Side-chain changes in a minibinder against a Brachybacterium GIY-YIG nuclease family protein

The target is a GIY-YIG nuclease family protein from Brachybacterium, or possibly one domain of it. The site comprises a helix, a strand with its neighbour, and adjoining loops.

Target sequence: MSRRHTHFVYRCLDTEGRVIYVGCTKDVAARMKQHGKTGIAEQTHRLRVTVHPSRDTALEVEREQIALHEPRLNRQIYLMDIASWPEAKLRERLQAELKRRPRVHFRGDANSAIRCLRREYARRFGPMTPTPGSKEQA

Starting sequence of the 66-residue binder: MAKKKYKFKVDAEGGMTLEEAEKFMRQIFELDDDVPITAEMDKDGKYAKLTAKDDDGDTFIFTFRL

Predicted complex (target, then binder):
């Protein structure tokens, strides 16, 4: 039996004290071993951990920390993942993320996935065209 | 393959007993059960600092709030 219903949010900090990665896990040791394969652990000078009693609380804290710090490795990994996606996949995934977001009403575009998808789409295909008949001009 | 031990410093904020913190430290730094861990409390009793030294002379530090 697990001794505690313990969930961790961790922040990887570089030598300048900047938060370069944020994650959420039940097992920080296993997660840091995985980060050794990607170089995240190698770039980490300090690991700060917060302890949470539930997964939902930990995920909320993780989201807030990502929005606050905009850690470069979280963004870099996601941008590298989506860089090869065709236009239709980028559009479909953005629509799916927007549907999920309204259910929880996140503030200030805190969902970095939406920002990354919008940036990648614009970079490769120009401004996203709304459905026909919608205003496109600012 | 044995993983490389990482020497980064670790802090945790709340939610741990000394027993839990010792177990956490052994897991994250991959310390064998026979490696001694010393615990020091700060003067206010709010923080504890765990220190371990392995056979290679590397020092590992974990700080947490009680």
């Amino acid at each position: 039996m697990s001794r505690r219903h313990t969930h961790f949010v961790y922040r990887c900090l570089d030598t300048e004290g900047r938060v370069i990665y944020v994650g959420c896990t039940k097992d920080v040791a296993a997660r840091m071993k995985q980060h050794g394969k990607t170089g995240i652990a190698e770039q980490t000078h300090r690991l700060r951990v917060t302890v949470h009693p539930s997964r939902d609380t930990a995920l909320e804290v993780e989201r807030e920390q990502i929005a606050l710090h905009e850690p470069r490795l979280n963004r870099q990994i996601y941008l590298m993942d989506i860089a090869s996606w065709p236009e239709a996949k980028l559009r479909e995934r953005l629509q799916a993320e927007l549907k999920r977001r309204p259910r929880v009403h996140f503030r200030g575009d805190a969902n970095s996935a939406i920002r990354c998808l919008r940036r990648e789409y614009a970079r490769r295909f120009g401004p996203m065209t709304p459905t026909p008949g919608s205003k496109e001009q600012a | 393959m044995a993983k490389k031990k990482y020497k980064f410093k670790v802090d945790a904020e709340g939610g741990m007993t000394l027993e839990e913190a010792e177990k956490f430290m052994r897991q994250i730094f991959e310390l064998d059960d026979d490696v001694p861990i010393t615990a020091e409390m700060d003067k206010d009793g709010k923080y504890a600092k765990l220190t371990a030294k392995d056979d290679d002379g590397d020092t590992f530090i974990f700080t947490f709030r009680l």

Every structure and outcome here is a computational prediction, and none is a laboratory measurement. Each variant is built on the running best, initially the starting design.

1. Status of Lys3Gly + Phe8Thr: predicted affinity falls below that of the starting design. Binder Lys3 has no steady target contact, whereas binder Phe8, in a loop, lies against target Met32, Thr44, His45 and Leu47. The variant has no reliable pose. Losing the ring is the likelier cause, although it is not tested alone.

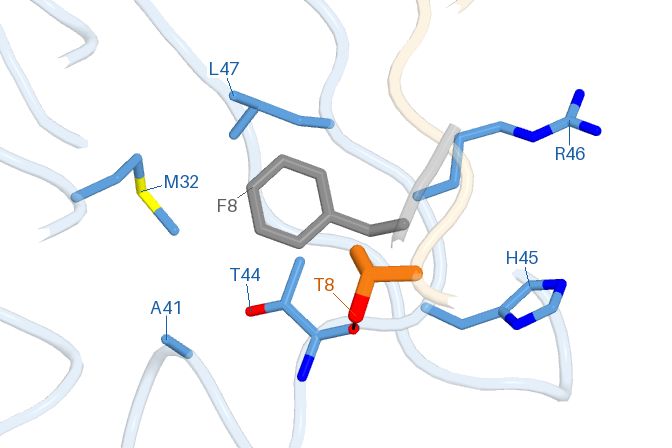
Phe8Thr beside target Met32, Thr44, His45 and Leu47, with the old side chain gray, the new one orange and target residues blue. Each close-up shows one of several predicted models, with close polar atoms joined by dashes; some don't hold up in repeat predictions, and the text doesn't count them.

2. Here Glu13Tyr is examined. Predicted binding is enhanced, and the variant becomes the running best. This position in the binder's first strand gives up salt bridges to target Arg11 and Arg48, but rests against Thr50 and adds a backbone hydrogen bond to Val51 beside that to Val49. Packing and longer strand pairing apparently outweigh the charge pairs.

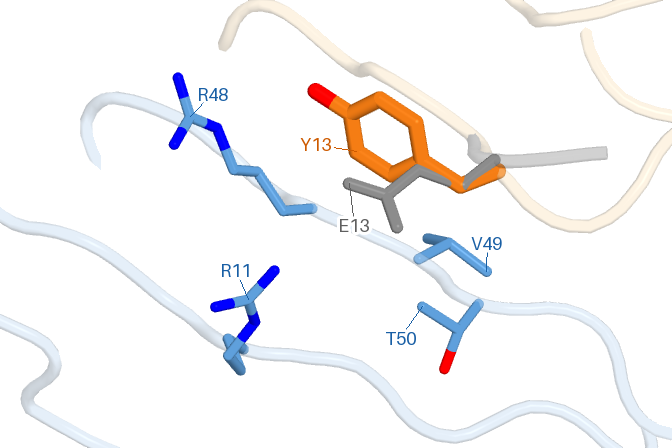
Glu13Tyr with target Arg11, Arg48, Val49 and Thr50.

3. Benchmarked against the running best, Tyr6Phe + Lys9Pro ranks far higher for predicted binding, and both loop changes are carried forward. Without the hydroxyl, binder residue 6 extends its contact from target Ala41 to Met32 and Lys33. Proline loses a backbone hydrogen bond to target His45 and keeps that to Leu47, while removing a positive charge beside Arg46. Either change may contribute.

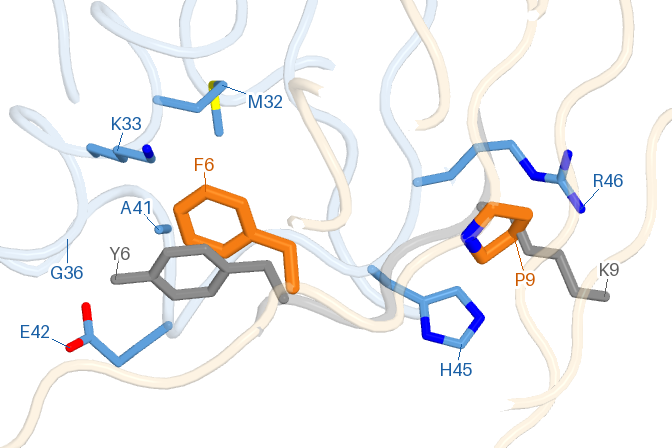
Tyr6Phe + Lys9Pro with target Met32, Lys33, Ala41, His45 and Arg46.

4. Predicted affinity after Lys4Phe is reduced. The loop lysine has no steady contact; phenylalanine reaches target Lys33 and Ala41, but binder Phe6 loses both, and binder Met16 leaves target Val51. In this model the new ring takes over existing contacts.

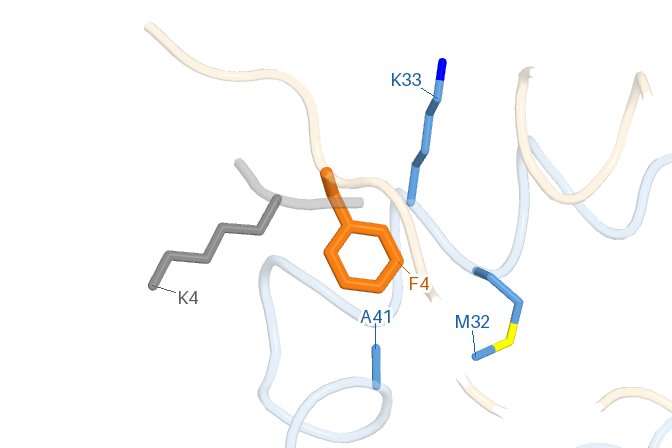
Lys4Phe with target Met32, Lys33 and Ala41.

5. Status of Phe6Trp + Glu20Tyr: modelled affinity is greatly diminished. Tryptophan keeps target Ala41 but loses Met32 and Lys33, suggesting that the larger ring fits poorly. Residue 20, in the binder's first helix, has no steady contact as glutamate and meets target Phe8 as tyrosine. Neither change is isolated.

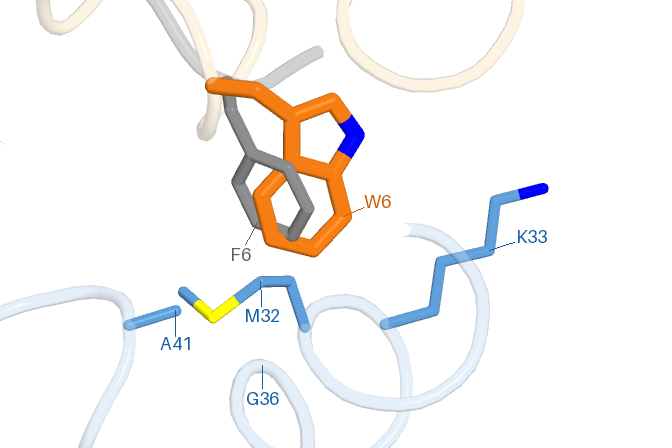
Phe6Trp with target Met32, Lys33, Gly36 and Ala41.

6. Here Pro9His is examined, and predicted binding is much weakened. Histidine keeps the packing on target Arg46 and the backbone bond to Leu47, and binder Tyr13 gains a hydrogen bond to Arg48. The contacts do not explain the loss; proline may help by restraining the loop just before the strand.

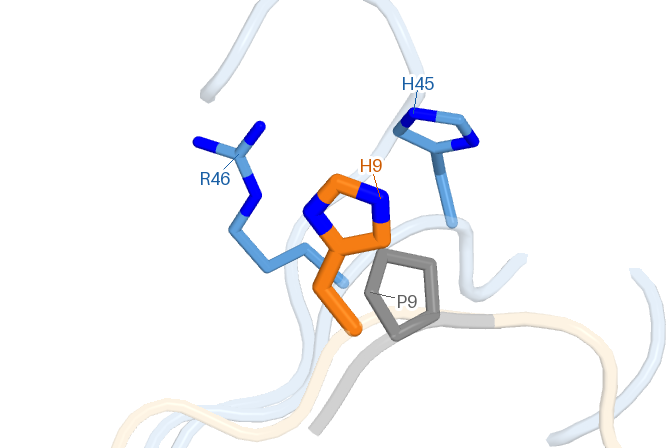
Pro9His with target His45 and Arg46.

7. Against the running best, Phe6Leu + Phe24Ala ranks far lower for predicted binding. Leucine retains only target Met32. In the binder's helix, alanine touches target Phe8 in place of Val28 and Val49, and binder Tyr13 loses its backbone bond to Val51. Despite a few new contacts elsewhere, removing two rings probably leaves the interface underfilled.

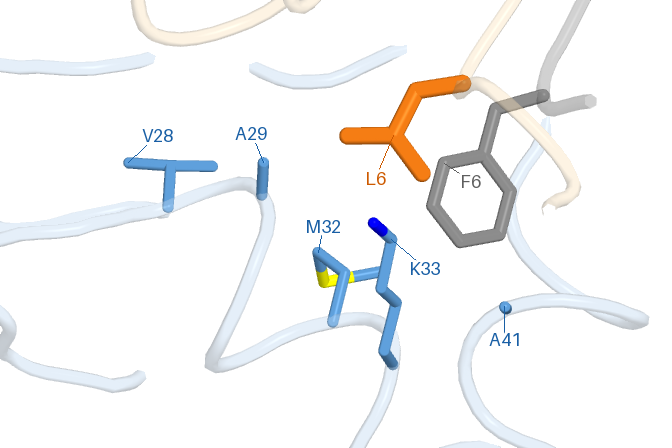
Phe6Leu with target Val28, Ala29, Met32, Lys33 and Ala41.

8. Computed affinity after Tyr13Asp is reduced. Both backbone bonds, to target Val49 and Val51, survive, but the tyrosine's packing on Arg48 and Thr50 disappears and no salt bridge replaces it. As with glutamate, an acid seems to offer less here than a broad ring.

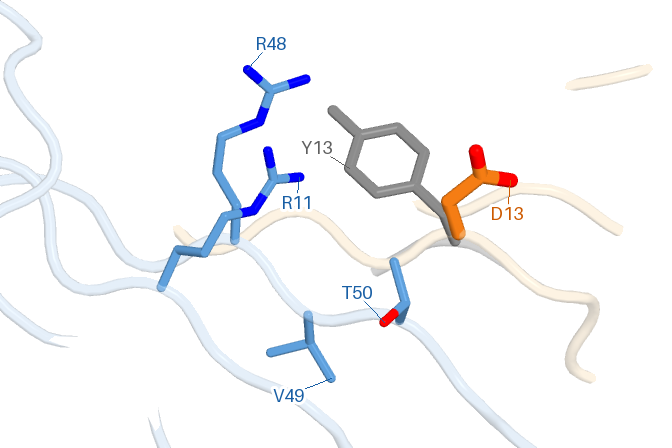
Tyr13Asp with target Arg11, Arg48, Val49 and Thr50.

9. Status of Ala12Phe + Gly14Val: predicted affinity drops sharply. Binder Ala12, in the strand, and Gly14, just beyond it, only graze target Val49 and Val51. Their replacements pack there, the ring also reaching target Phe8. However, binder Phe6 loses Lys33 and Ala41, and Tyr13 loses Thr50, so the added bulk may shift the binder.

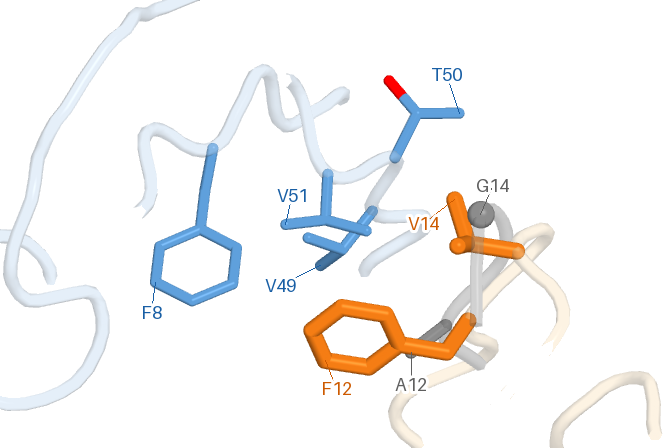
Ala12Phe + Gly14Val with target Phe8, Val49, Thr50 and Val51.

10. Here Pro9Met + Glu20Tyr is examined, and modelled binding is greatly diminished. Methionine restores the backbone bond to target His45 and tyrosine finds target Arg3, while binder Met16 leaves Val51. The result fits a preference for proline's rigidity, though Glu20Tyr may share the cost.

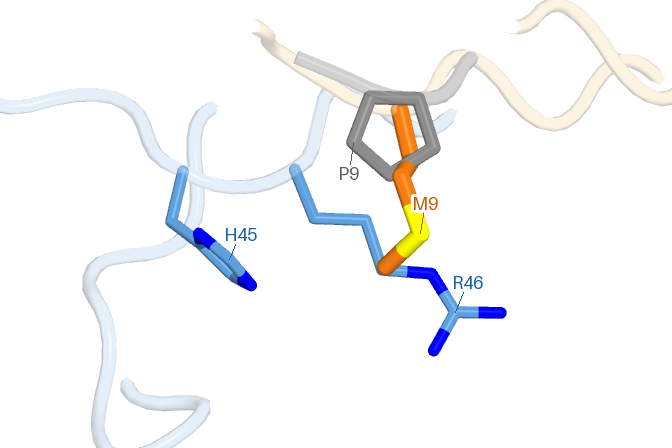
Pro9Met with target His45 and Arg46.

11. Benchmarked against the running best, Ala12Trp + Tyr13Trp ranks far lower for predicted binding. Binder Trp12 spreads across target Phe8, Val28, Val49 and Val51. Trp13 still covers Arg48 and Thr50 but loses the backbone bond to Val51, and binder Met16 also leaves that residue. Two large rings may strain the strand pairing.

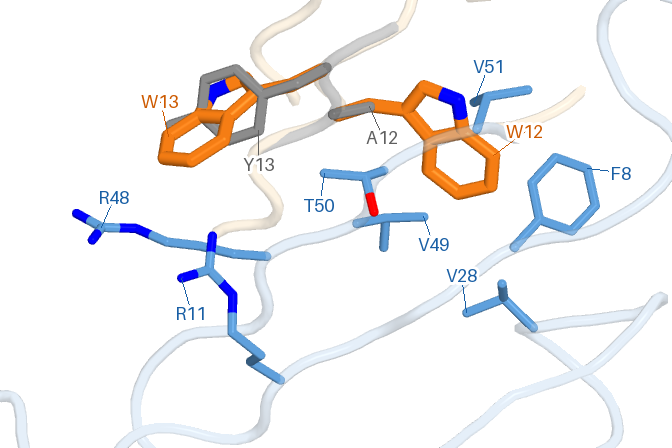
Ala12Trp + Tyr13Trp with target Phe8, Val28, Arg48, Val49, Thr50 and Val51.

12. Predicted affinity after Ala12Glu + Tyr13Trp is much reduced. No dependable pose emerges, so new contacts cannot be assigned. A carboxylate facing nonpolar target Val49 would plausibly be costly, but the tryptophan may also contribute.

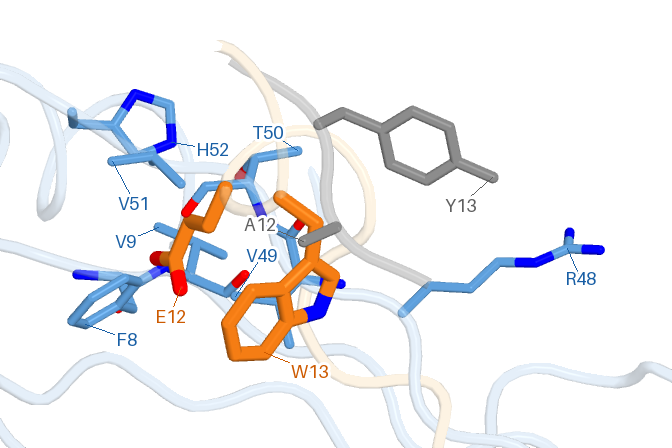
Ala12Glu + Tyr13Trp overlaid on the running best's pose, with target Phe8, Arg48, Val49, Thr50 and Val51.

13. Status of Ala12Pro + Tyr13Phe: computed affinity is far below the running best. The pose is again uncertain. Proline lacks an amide hydrogen and could distort the binder's strand where it pairs with the target, so this variant says little about Phe13 itself.

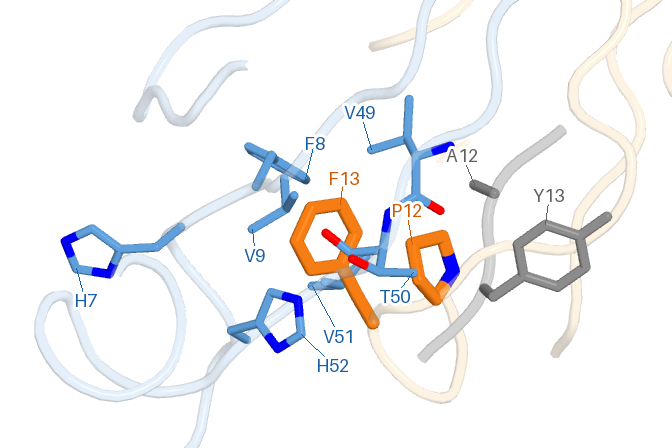
Ala12Pro + Tyr13Phe overlaid on the running best's pose, with target Phe8, Val49, Thr50 and Val51.

14. Here Phe6Ile + Pro9Arg is examined. Predicted binding is greatly weakened, and the model cannot place the binder with confidence. The changes remove the ring that spans target Met32, Lys33 and Ala41, free the loop, and would return a positive charge beside target Arg46. Any of these could matter.

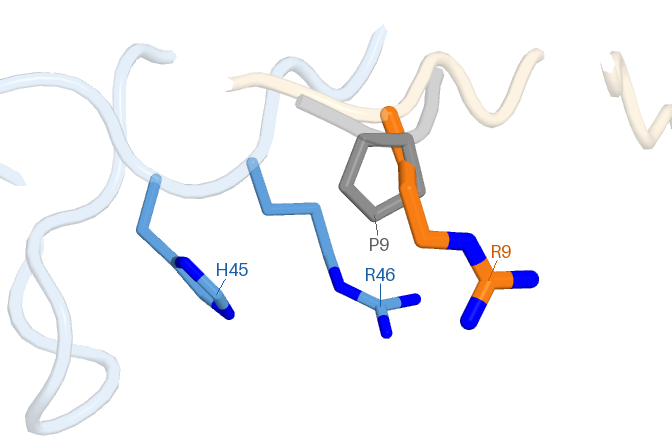
Pro9Arg with target His45 and Arg46.

15. Against the running best, Ala12Val + Gln27Lys ranks higher for predicted binding, and both changes are kept. Valine, well suited to strands, turns a glancing touch on target Val49 into packing. In the binder's helix, Gln27 only brushes target Ala29, whereas lysine lies against it and forms a salt bridge with target Asp27. Binder Met16 leaves Val51, so that contact appears dispensable. The credit cannot be divided between the changes.

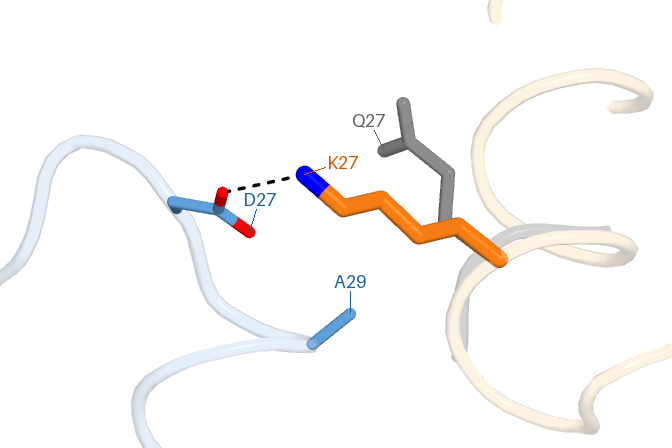
Gln27Lys with target Asp27 and Ala29.

16. Modelled affinity after Lys4Phe + Asp42Ser is much reduced. The new ring meets target Ala41 and Glu42, while binder residue 42 has no steady target contact in either form. These contacts do not account for the loss.

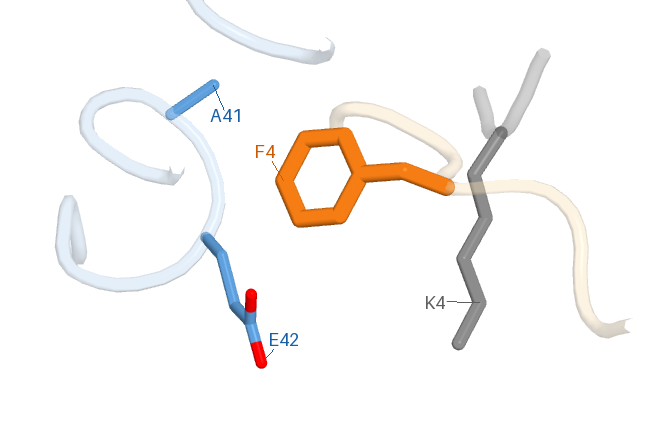
Lys4Phe with target Ala41 and Glu42.

17. Status of Lys4Phe + Asp11Glu: predicted affinity is greatly diminished. Binder Phe4 touches target Glu42. In the strand, glutamate preserves the aspartate's salt bridges to target Arg46 and Arg48 and its backbone bonds to Leu47 and Val49. Again the contacts offer no clear cause.

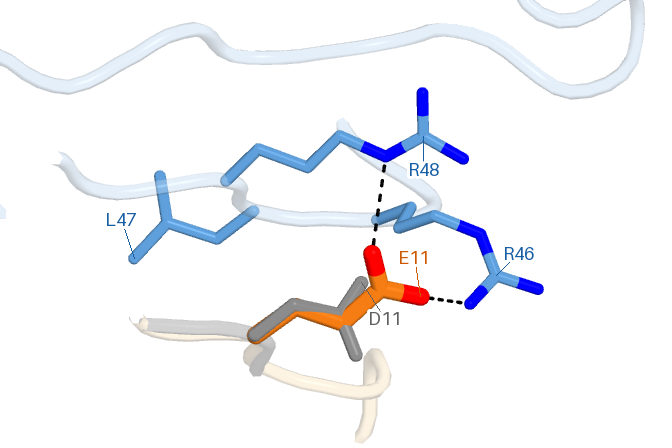
Asp11Glu with target Arg46, Leu47 and Arg48.

18. Here Lys4Phe is examined alone on the current running best, and predicted binding is diminished. The ring meets target Gly36 and Ala41 without displacing Phe6, so competition cannot be the general explanation. The loss is smaller than in the two preceding variants, suggesting that Asp42Ser and Asp11Glu each add a cost in combination with it.

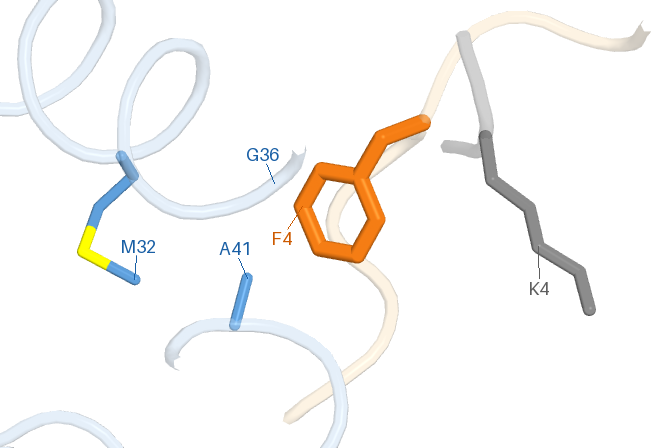
Lys4Phe with target Met32, Gly36 and Ala41.

19. Benchmarked against the running best, Gly15Pro ranks about equally for predicted binding and is not adopted. Either loop residue only skims target Val51. Binder Tyr13 exchanges its backbone bond to Val51 for a hydrogen bond to Arg48, perhaps an even trade.

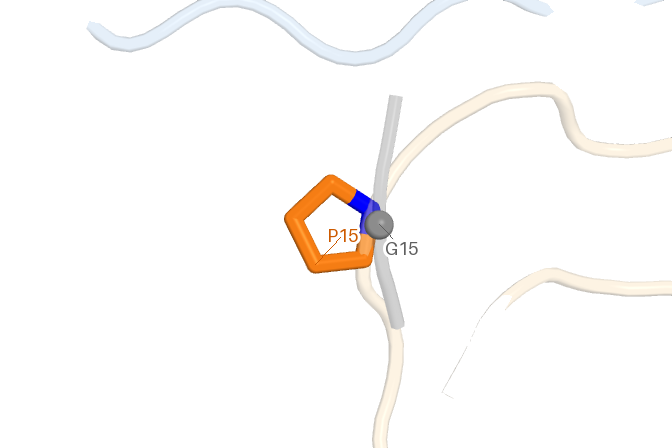
Gly15Pro, with no target residue near enough to be drawn.

The best design overall is variant 15, carrying Tyr6Phe + Lys9Pro + Ala12Val + Glu13Tyr + Gln27Lys. Its interface is confidently modelled, and its predicted binding far exceeds that of the starting design.

Final sequence: MAKKKFKFPVDVYGGMTLEEAEKFMRKIFELDDDVPITAEMDKDGKYAKLTAKDDDGDTFIFTFRL

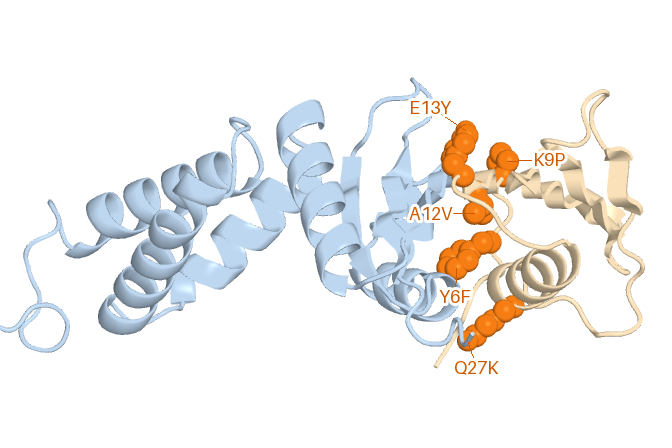
The final complex, with the target pale blue, the binder pale orange and side chains that differ from the start as orange spheres.

The predictions favor a binder that pairs its backbone with the target strand from Leu47 to Val51. Along this stretch they favor proline at binder position 9, aspartate at 11 between target Arg46 and Arg48, a compact nonpolar residue at 12 against Val49, and tyrosine at 13 over Arg48 and Thr50. Binder Val10 covers target Leu47.

Beside the strand, the favored design places phenylalanines at binder positions 6 and 8 around target Met32, and at 24 against target Phe8 and Val28, with Ile28 on Ala29. Complementary charges line the edge: binder Lys27 with target Asp27, Glu20 with Arg3, and Glu30 with Lys33, although none is tested alone.

The predictions disfavor replacing Pro9, an acid at 13 and phenylalanine at 4. On the evidence of combined changes, they also disfavor replacing the three interface phenylalanines, or placing a large ring, an acid or proline at 12. Added contact alone does not reliably improve predicted binding to this target.